Substitutions in a helical minibinder against the ATP synthase epsilon chain

The surface covered by the binder is a strand-rich face of the ATP synthase epsilon chain from Actinomycetes, where nonpolar side chains lie among polar and charged ones. Structures and outcomes alike are computed, and no binding has been measured.

Target sequence: MAEIAAQLVSVERPLWVGTATSVTAQTTEGEIGVLPGHEPLLGQLVENGVVTIRTNTGEKLVAAVQGGFLSVSSEKITILADSATWASEVNVADAESRKQSAETEHDKAVAESELRAVKRMEA
Starting binder sequence: SDELVEIIKESLLEILEVLKELKSKGVPPGVSSEFLLKFLQKFLKRFKDNDEKDDVKEIFKEIFEEN

Computed backbone of the complex, before any changes:
């Protein structure tokens, strides 16, 4: 099975470094699935997005991601996000409450991406 | 922290490598100068150590020039 080095890093903390068989991200130009051997690409991540990583061990990792870059080379896939939260870290009731009561577009986008990440993890 | 800043520097260097490759192939990058400036501003706001920021600023300048 083809594999590629990958990392998920936010400005506040690194989240993951490892080896992936695929990475899916939501860019301002649409959702993109990246496999090993994908053509070089640089994309802007949406503010309410989700990143899914399938690892070389068959594990599914899903993160809520707000902004930043998707970078694809022949050697590596890099997600450098403004902020990111693992789906497993999300309290669903809390995120639903925050979405409903959000006072800013940013706070709404964070809650939206968290809820979407939880749904993606369940799928 | 020093470790996080180094990881971000490495990530920005990877982005720069990809930008150079896209440019050599005549492929437009999927990011704008406006987005690059906004991201730099957010980064600088979160980090107060000027020496570490200077290294990151230099990489951003090179990325901006390639974009």
């Amino acid at each position: 099975m083809a594999e590629i080095a990958a990392q998920l890093v936010s400005v506040e903390r690194p989240l993951w470094v490892g080896t992936a068989t695929s990475v899916t991200a939501q860019t301002t130009e649409g959702e993109i699935g990246v496999l090993p051997g994908h053509e070089p690409l640089l994309g802007q991540l949406v503010e309410n997005g989700v990143v899914t990583i399938r690892t070389n061990t068959g594990e599914k990792l899903v993160a809520a991601v707000q902004g930043g870059f998707l970078s694809v080379s022949s050697e590596k896939i890099t997600i450098l996000a403004d902020s990111a939260t693992w789906a497993s870290e999300v309290n669903v009731a809390d995120a639903e409450s925050r979405k409903q009561s959000a006072e800013t577009e940013h706070d709404k986008a964070v809650a939206e991406s968290e809820l979407r990440a939880v749904k993606r993890m369940e799928a | 922290s020093d470790e996080l800043v180094e990881i971000i520097k490495e990530s920005l260097l990877e982005i720069l490598e990809v930008l150079k490759e896209l440019k050599s192939k005549g492929v437009p990058p999927g990011v704008s100068s406006e987005f690059l400036l906004k991201f730099l501003q957010k980064f600088l706001k979160r980090f107060k150590d000027n020496d570490e920021k200077d290294d990151v600023k230099e990489i951003f300048k090179e990325i901006f020039e390639e974009n």

On the target, Val9, Val11, Leu42, Phe69 and Leu80 offer greasy contact, Pro40 lies at one edge, and Glu12 and Asp82 bring negative charge. The 67-residue binder meets this face with helix 1, helix 2 and the loop joining them. Each candidate below is compared with the parent, the best design so far. A candidate that improves on the parent replaces it; otherwise the parent stays.

1. The first candidate carries V31A, in the loop between the helices. The modelled interaction gets weaker, and the parent stays. In the parent, Val31 touches the target's Leu42, Gly43, Gln44 and Phe69; Ala31 reaches only Phe69. The smaller side chain probably fills this site less well. Elsewhere, binder Arg46 loses a hydrogen bond to the backbone of Asp82.

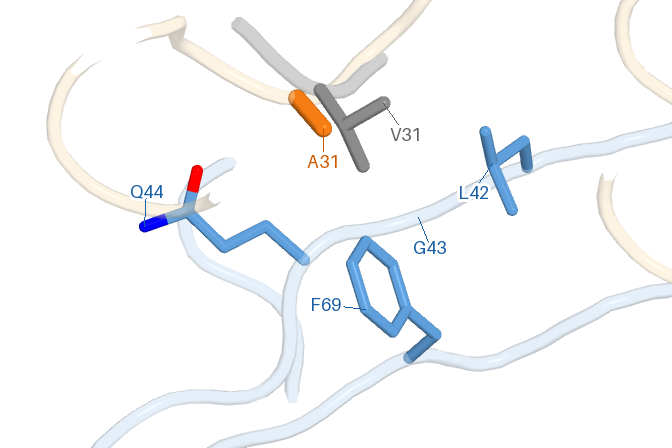
Close-up of V31A, with the old side chain in gray, the new one in orange and target residues Leu42, Gly43, Gln44 and Phe69 in blue. These views use one predicted model apiece and draw its polar contacts as dashes; the text counts only contacts that most of the models share.

2. S11L, in the middle of helix 1, is the next substitution. It is expected to reduce affinity, so the parent is kept. Ser11 hydrogen-bonds to the target's Gln7, whereas Leu11 sits against Val9, Thr78 and Leu80. The new nonpolar contacts do not pay off, perhaps because the bulkier side chain disturbs its neighbours: Ile7 loses Pro14 and Val18 loses Ser73.

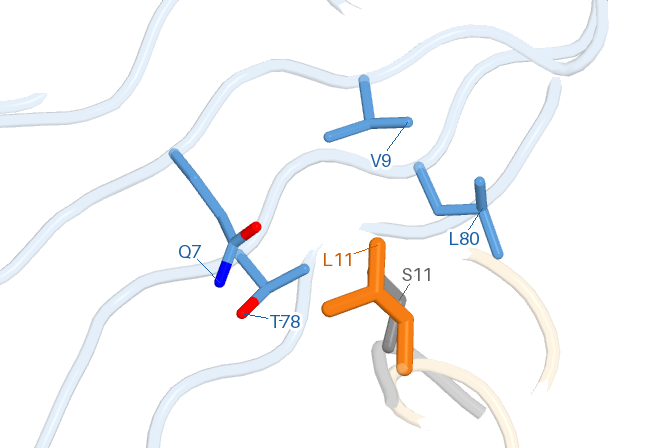
Close-up of S11L with target residues Gln7, Val9, Thr78 and Leu80.

3. This candidate combines V18Y on helix 1 with F35S + F39K on helix 2. The modelled interface deteriorates badly, and the parent remains. Tyr18 trades Ser73 for Pro40, Leu41 and Leu42. Ser35 hydrogen-bonds to Gln44 but gives up Phe35's contacts with Gly68 and Phe69. Lys39 forms salt bridges with Glu47 and Asp82, yet loses Val11, Gly68 and Leu80. Lost nonpolar contact on helix 2 may outweigh the new polar bonds, though the three effects cannot be separated.

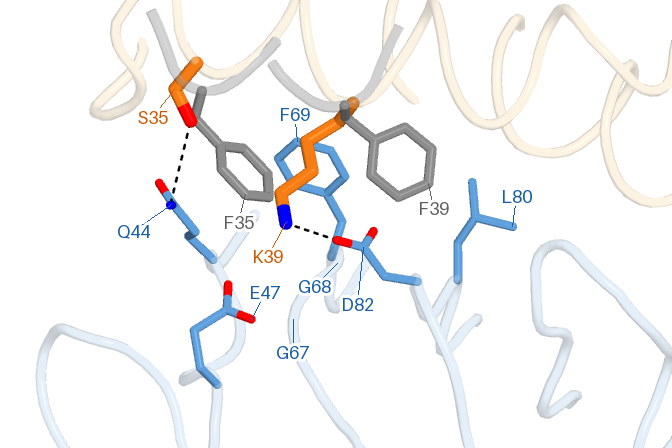
Close-up of F39K and F35S with target residues including Gln44, Glu47, Phe69, Leu80 and Asp82.

4. E21I, towards the end of helix 1, is tested alone. The modelled interface improves, and this candidate becomes the parent. Both Glu21 and Ile21 rest on the target's Pro40, but a nonpolar side chain probably suits proline better than a charged one. Leu22 also gains Leu41 and Leu42, and the backbone of Ser32 hydrogen-bonds to Gln44. These gains come despite the loss of Arg46's bonds to Asp82.

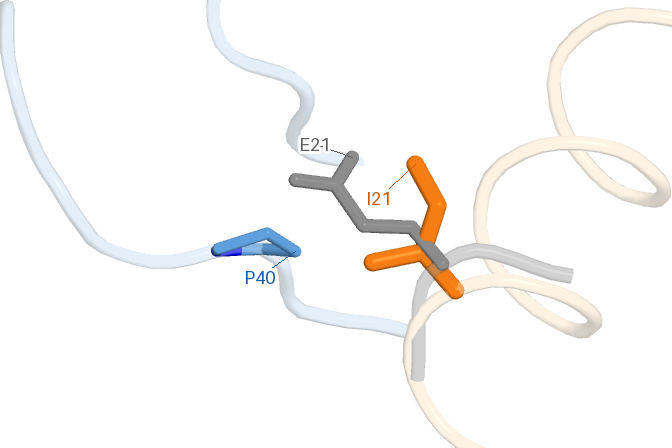
Close-up of E21I with target residue Pro40.

5. I15L on helix 1 joins F43L + R46F on helix 2. The modelled interaction gets weaker than in the parent, which is retained. Leu15 keeps Leu42 and Phe69 but loses Leu80. Leu43 settles against Val11, which Phe43 only grazes, and Phe46 adds Glu12 to Arg46's contact with Val11. Those local gains do not explain the decline; the loss of Leu22's contacts with Leu41 and Leu42, and of Ser32's backbone bond, may contribute.

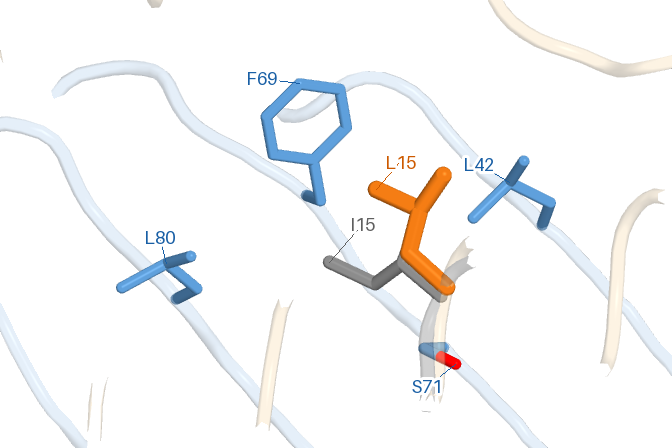
Close-up of I15L with target residues Leu42, Phe69, Ser71 and Leu80.

6. Three charge-altering substitutions come together here: E14K on helix 1 and F35E + K42E on helix 2. They are expected to reduce affinity sharply, and the parent stays. Glu14 pairs with the target's Lys76 and hydrogen-bonds to Thr78; Lys14 only grazes Ser71 and Thr78. Glu35 keeps Gln44 and Phe69 but loses Gly67 and Gly68. Lys42 has a salt bridge with Glu12 and a hydrogen bond to the backbone of Asp82, while Glu42 has no lasting contact. Like charges facing each other at positions 14 and 42 are a likely part of the problem.

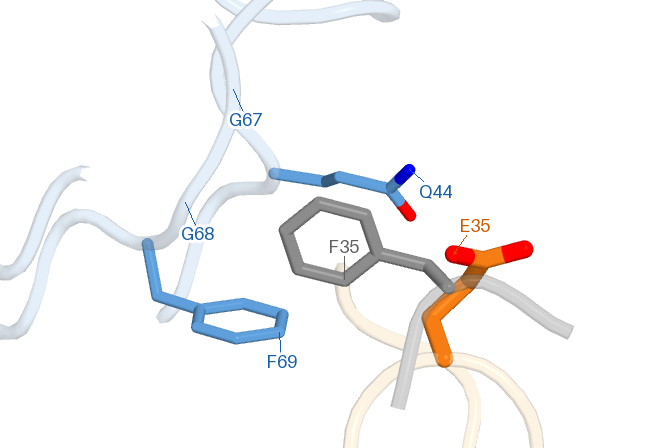
Close-up of F35E with target residues Gln44, Gly67, Gly68 and Phe69.

7. I15L returns, now with S32A in the loop and F35L on helix 2. The modelled interface deteriorates by a wide margin, leaving the parent in place. Leu15 exchanges Leu80 for Ser71, and Leu35 merely grazes Gln44 and Phe69, where Phe35 makes fuller contact. Ala32 loses the backbone bond to Gln44. Since alanine still has a backbone, that loss suggests a shift in the loop; no single substitution can be blamed.

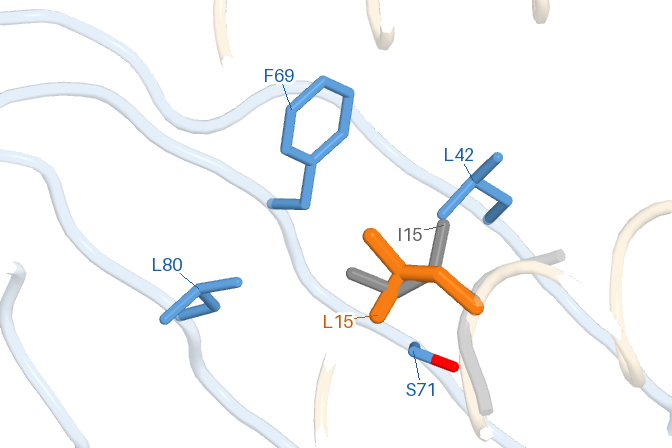
Close-up of I15L with target residues Leu42, Phe69, Ser71 and Leu80.

8. L12V trims a side chain on the target-facing side of helix 1. The modelled interaction gets weaker, and the parent is unchanged. Leu12 sits firmly against the target's Leu80, which Val12 hardly reaches, probably because it is shorter. Ile15 also loses Leu42 and Ile8 loses Val11, while Ser11 gains Leu80.

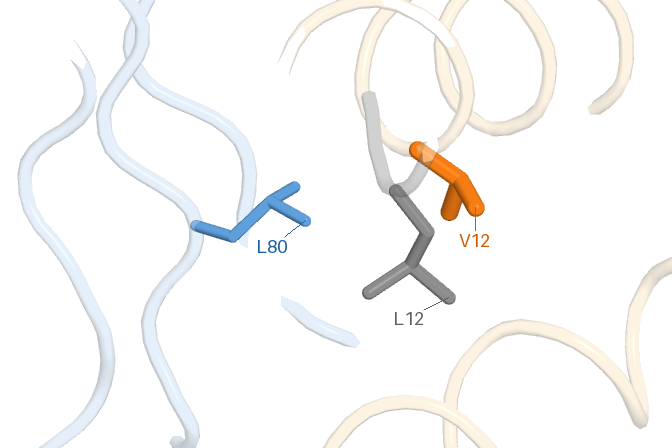
Close-up of L12V with target residue Leu80.

9. S11A revisits the middle of helix 1. Predicted affinity stays about level with the parent, which is kept. Ala11 gives up the hydrogen bond to Gln7 and gains contact with Leu80. One small contact seems to make up for the other, which hints that small size matters more here than the hydrogen bond.

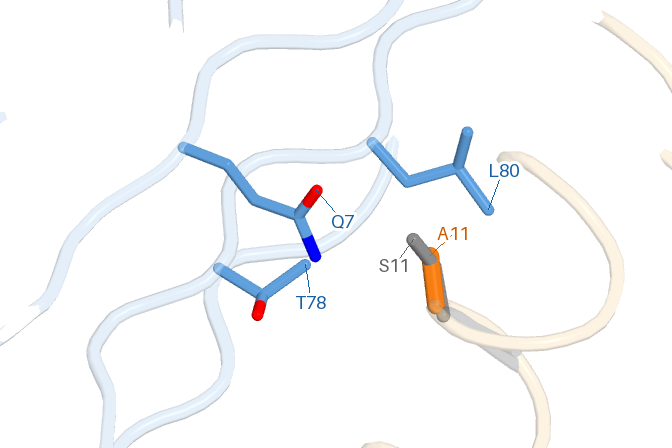
Close-up of S11A with target residues Gln7, Thr78 and Leu80.

10. L22W, near the end of helix 1, is combined with F35M + R46M on helix 2. The modelled interaction becomes much weaker, so the parent holds. Trp22 only brushes Pro40, Leu41 and Leu42, all of which Leu22 contacts well. Met35 has slight contact with Gln44 and Phe69, and Met46 with Val11. A new salt bridge from Lys42 to Asp82 does not compensate. Trp22 may be too bulky for its site, but its share of the loss is unknown.

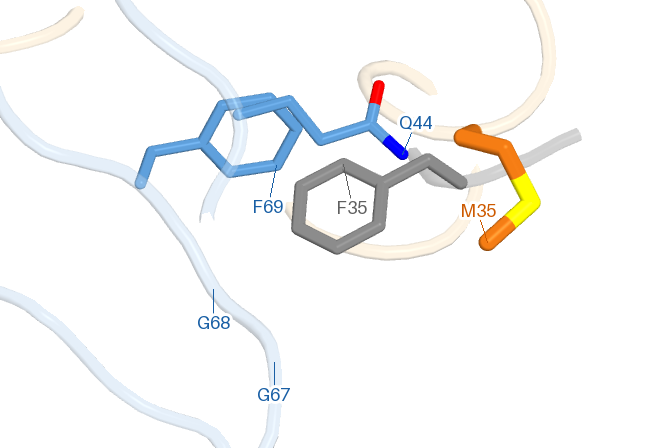
Close-up of F35M with target residues Gln44, Gly67, Gly68 and Phe69.

11. F35K + L36F on helix 2 are joined by F47Y just beyond it. The combination is expected to enhance affinity, and it becomes the new parent. Lys35 still lies along Gln44, Gly68 and Phe69 and adds a salt bridge with Asp82. Phe36 keeps Leu36's contact with Phe69, and Tyr47 hydrogen-bonds to the backbone of Val11, which Phe47 only grazes. Opposite charge at position 35 plausibly helps, but the three contributions are not isolated.

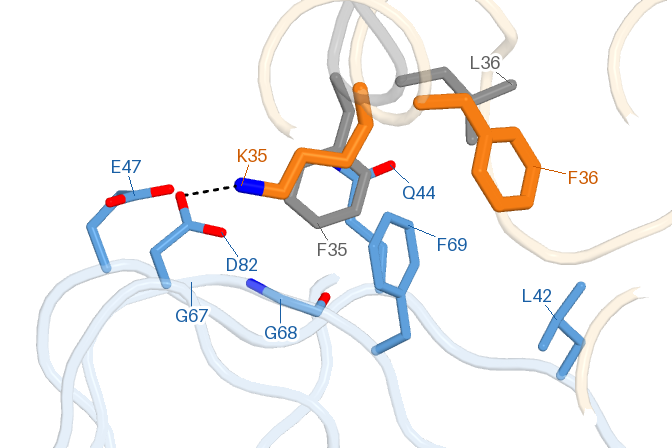
Close-up of F35K and L36F with target residues including Leu42, Gln44, Phe69 and Asp82.

12. L4D + I15A + L19T all fall on helix 1. The modelled interface deteriorates severely, and the parent stays. Asp4 keeps Pro14 but loses Glu12 and Arg13. Ala15 only skims Ser71 and Leu80, and Thr19 skims Leu42. Smaller or more polar side chains probably cover this nonpolar surface poorly. The backbone bond between Gly30 and Leu42 is lost too.

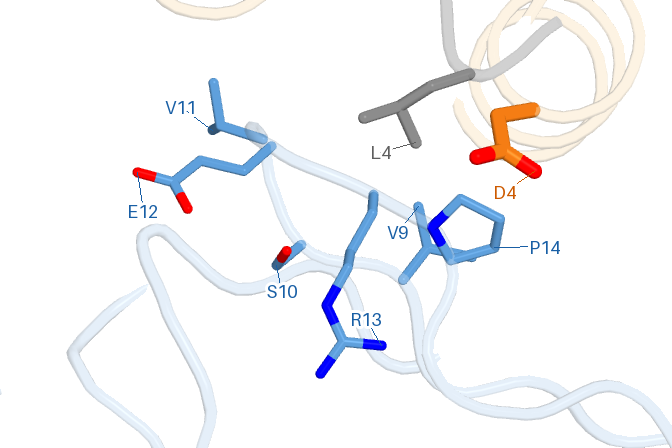
Close-up of L4D with target residues including Val9, Val11, Glu12, Arg13 and Pro14.

13. E17K on helix 1 accompanies V31I + S32D in the loop. This set is expected to reduce affinity strongly, and the parent is retained. Lys17 gains a salt bridge with the target's Glu75, Ile31 touches the same four residues as Val31, and Asp32 keeps the backbone bond to Gln44. The direct contacts therefore do not explain the result. Losses lie nearby: Gly30's backbone bond with Leu42, and Lys35's contacts with Gly68 and Phe69.

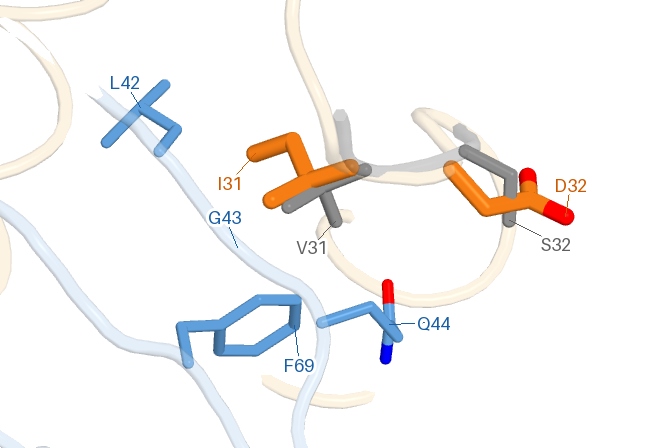
Close-up of V31I and S32D with target residues Leu42, Gly43, Gln44 and Phe69.

14. K25R, at the far end of helix 1, is tried alone. Predicted affinity is essentially unchanged, and the parent is kept. Lys25 only grazes Pro40, while Arg25 rests on it and forms a salt bridge with Glu39. Meanwhile Lys35 loses its salt bridge with Asp82 and its contacts with Gly68 and Phe69, which may cancel the gain.

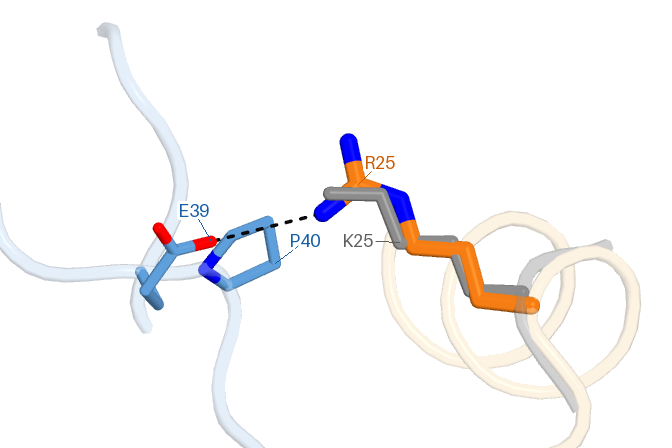
Close-up of K25R with target residues Glu39 and Pro40.

15. L4D + L19T on helix 1 reappear, this time with F39L on helix 2. The modelled interaction gets far weaker, and the parent remains. Asp4 again keeps only Pro14, and Thr19 again barely meets Leu42. Leu39 retains Phe69, Leu80 and Asp82 but loses Val11, perhaps because it lacks the broad aromatic ring. Ile15 is intact here, so its loss is not needed for a steep decline.

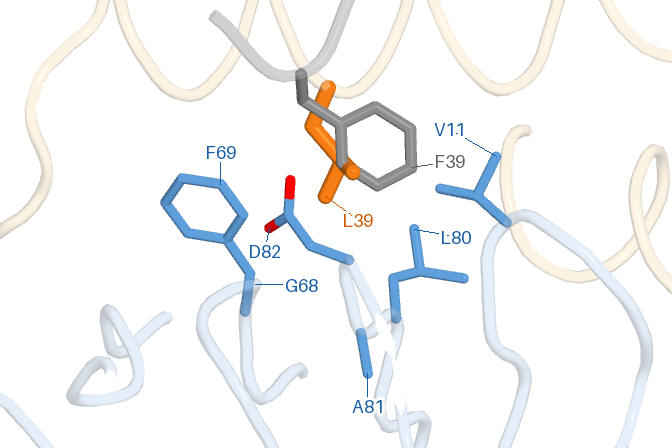
Close-up of F39L with target residues including Val11, Phe69, Leu80 and Asp82.

16. V31I in the loop and F39L on helix 2 are paired with K53I on helix 3. The modelled interface deteriorates greatly, and the parent stands. Ile31 keeps Leu42 and Gln44 but loses Gly43 and Phe69. Leu39 touches Gly68 and Phe69, giving up Val11, Leu80 and Asp82. Position 53 has no lasting target contact before or after. Poorer coverage by Leu39 is a plausible cause, though not an isolated one.

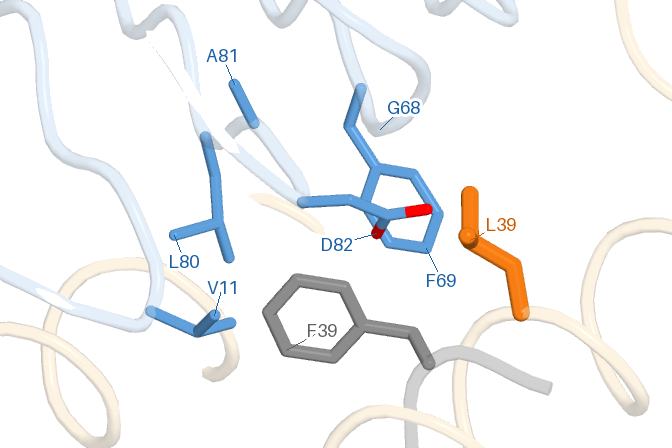
Close-up of F39L with target residues including Val11, Phe69, Leu80 and Asp82.

The best design overall is the starting binder with E21I + F35K + L36F + F47Y. Its interface is modelled with confidence, and its predicted affinity is far better than that of the start.

Final binder sequence: SDELVEIIKESLLEILEVLKILKSKGVPPGVSSEKFLKFLQKFLKRYKDNDEKDDVKEIFKEIFEEN

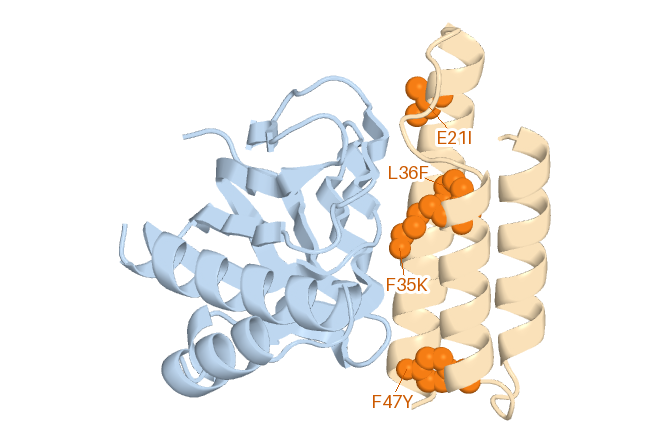
The whole final complex, with the target in pale blue, the binder in pale orange and the side chains that differ from the start as orange spheres.

What this target wants, as far as the predictions favor anything, is a nonpolar ridge on helix 1 with well-placed charge around it. The clearest lessons come from single substitutions. Position 12 favors leucine against the target's Leu80, position 21 favors isoleucine over glutamate against Pro40, and loop position 31 favors valine over alanine. Position 11 tolerates serine or alanine but not leucine, while lysine and arginine serve about equally at position 25.

Other lessons rest on combinations and are less certain. Leucine at positions 4 and 19, isoleucine at 15 and phenylalanine at 39 hold nonpolar contacts, and every set that replaces them does worse. Near Asp82, lysine at positions 35 and 42 fits the local charge, and glutamate at 14 suits Lys76. Phenylalanine at 36 and tyrosine at 47 belong to the improved set, but their separate value is unknown. The predictions advise against shrinking the nonpolar ridge, reversing charges that already pair, and assuming that a new salt bridge will repay lost contact.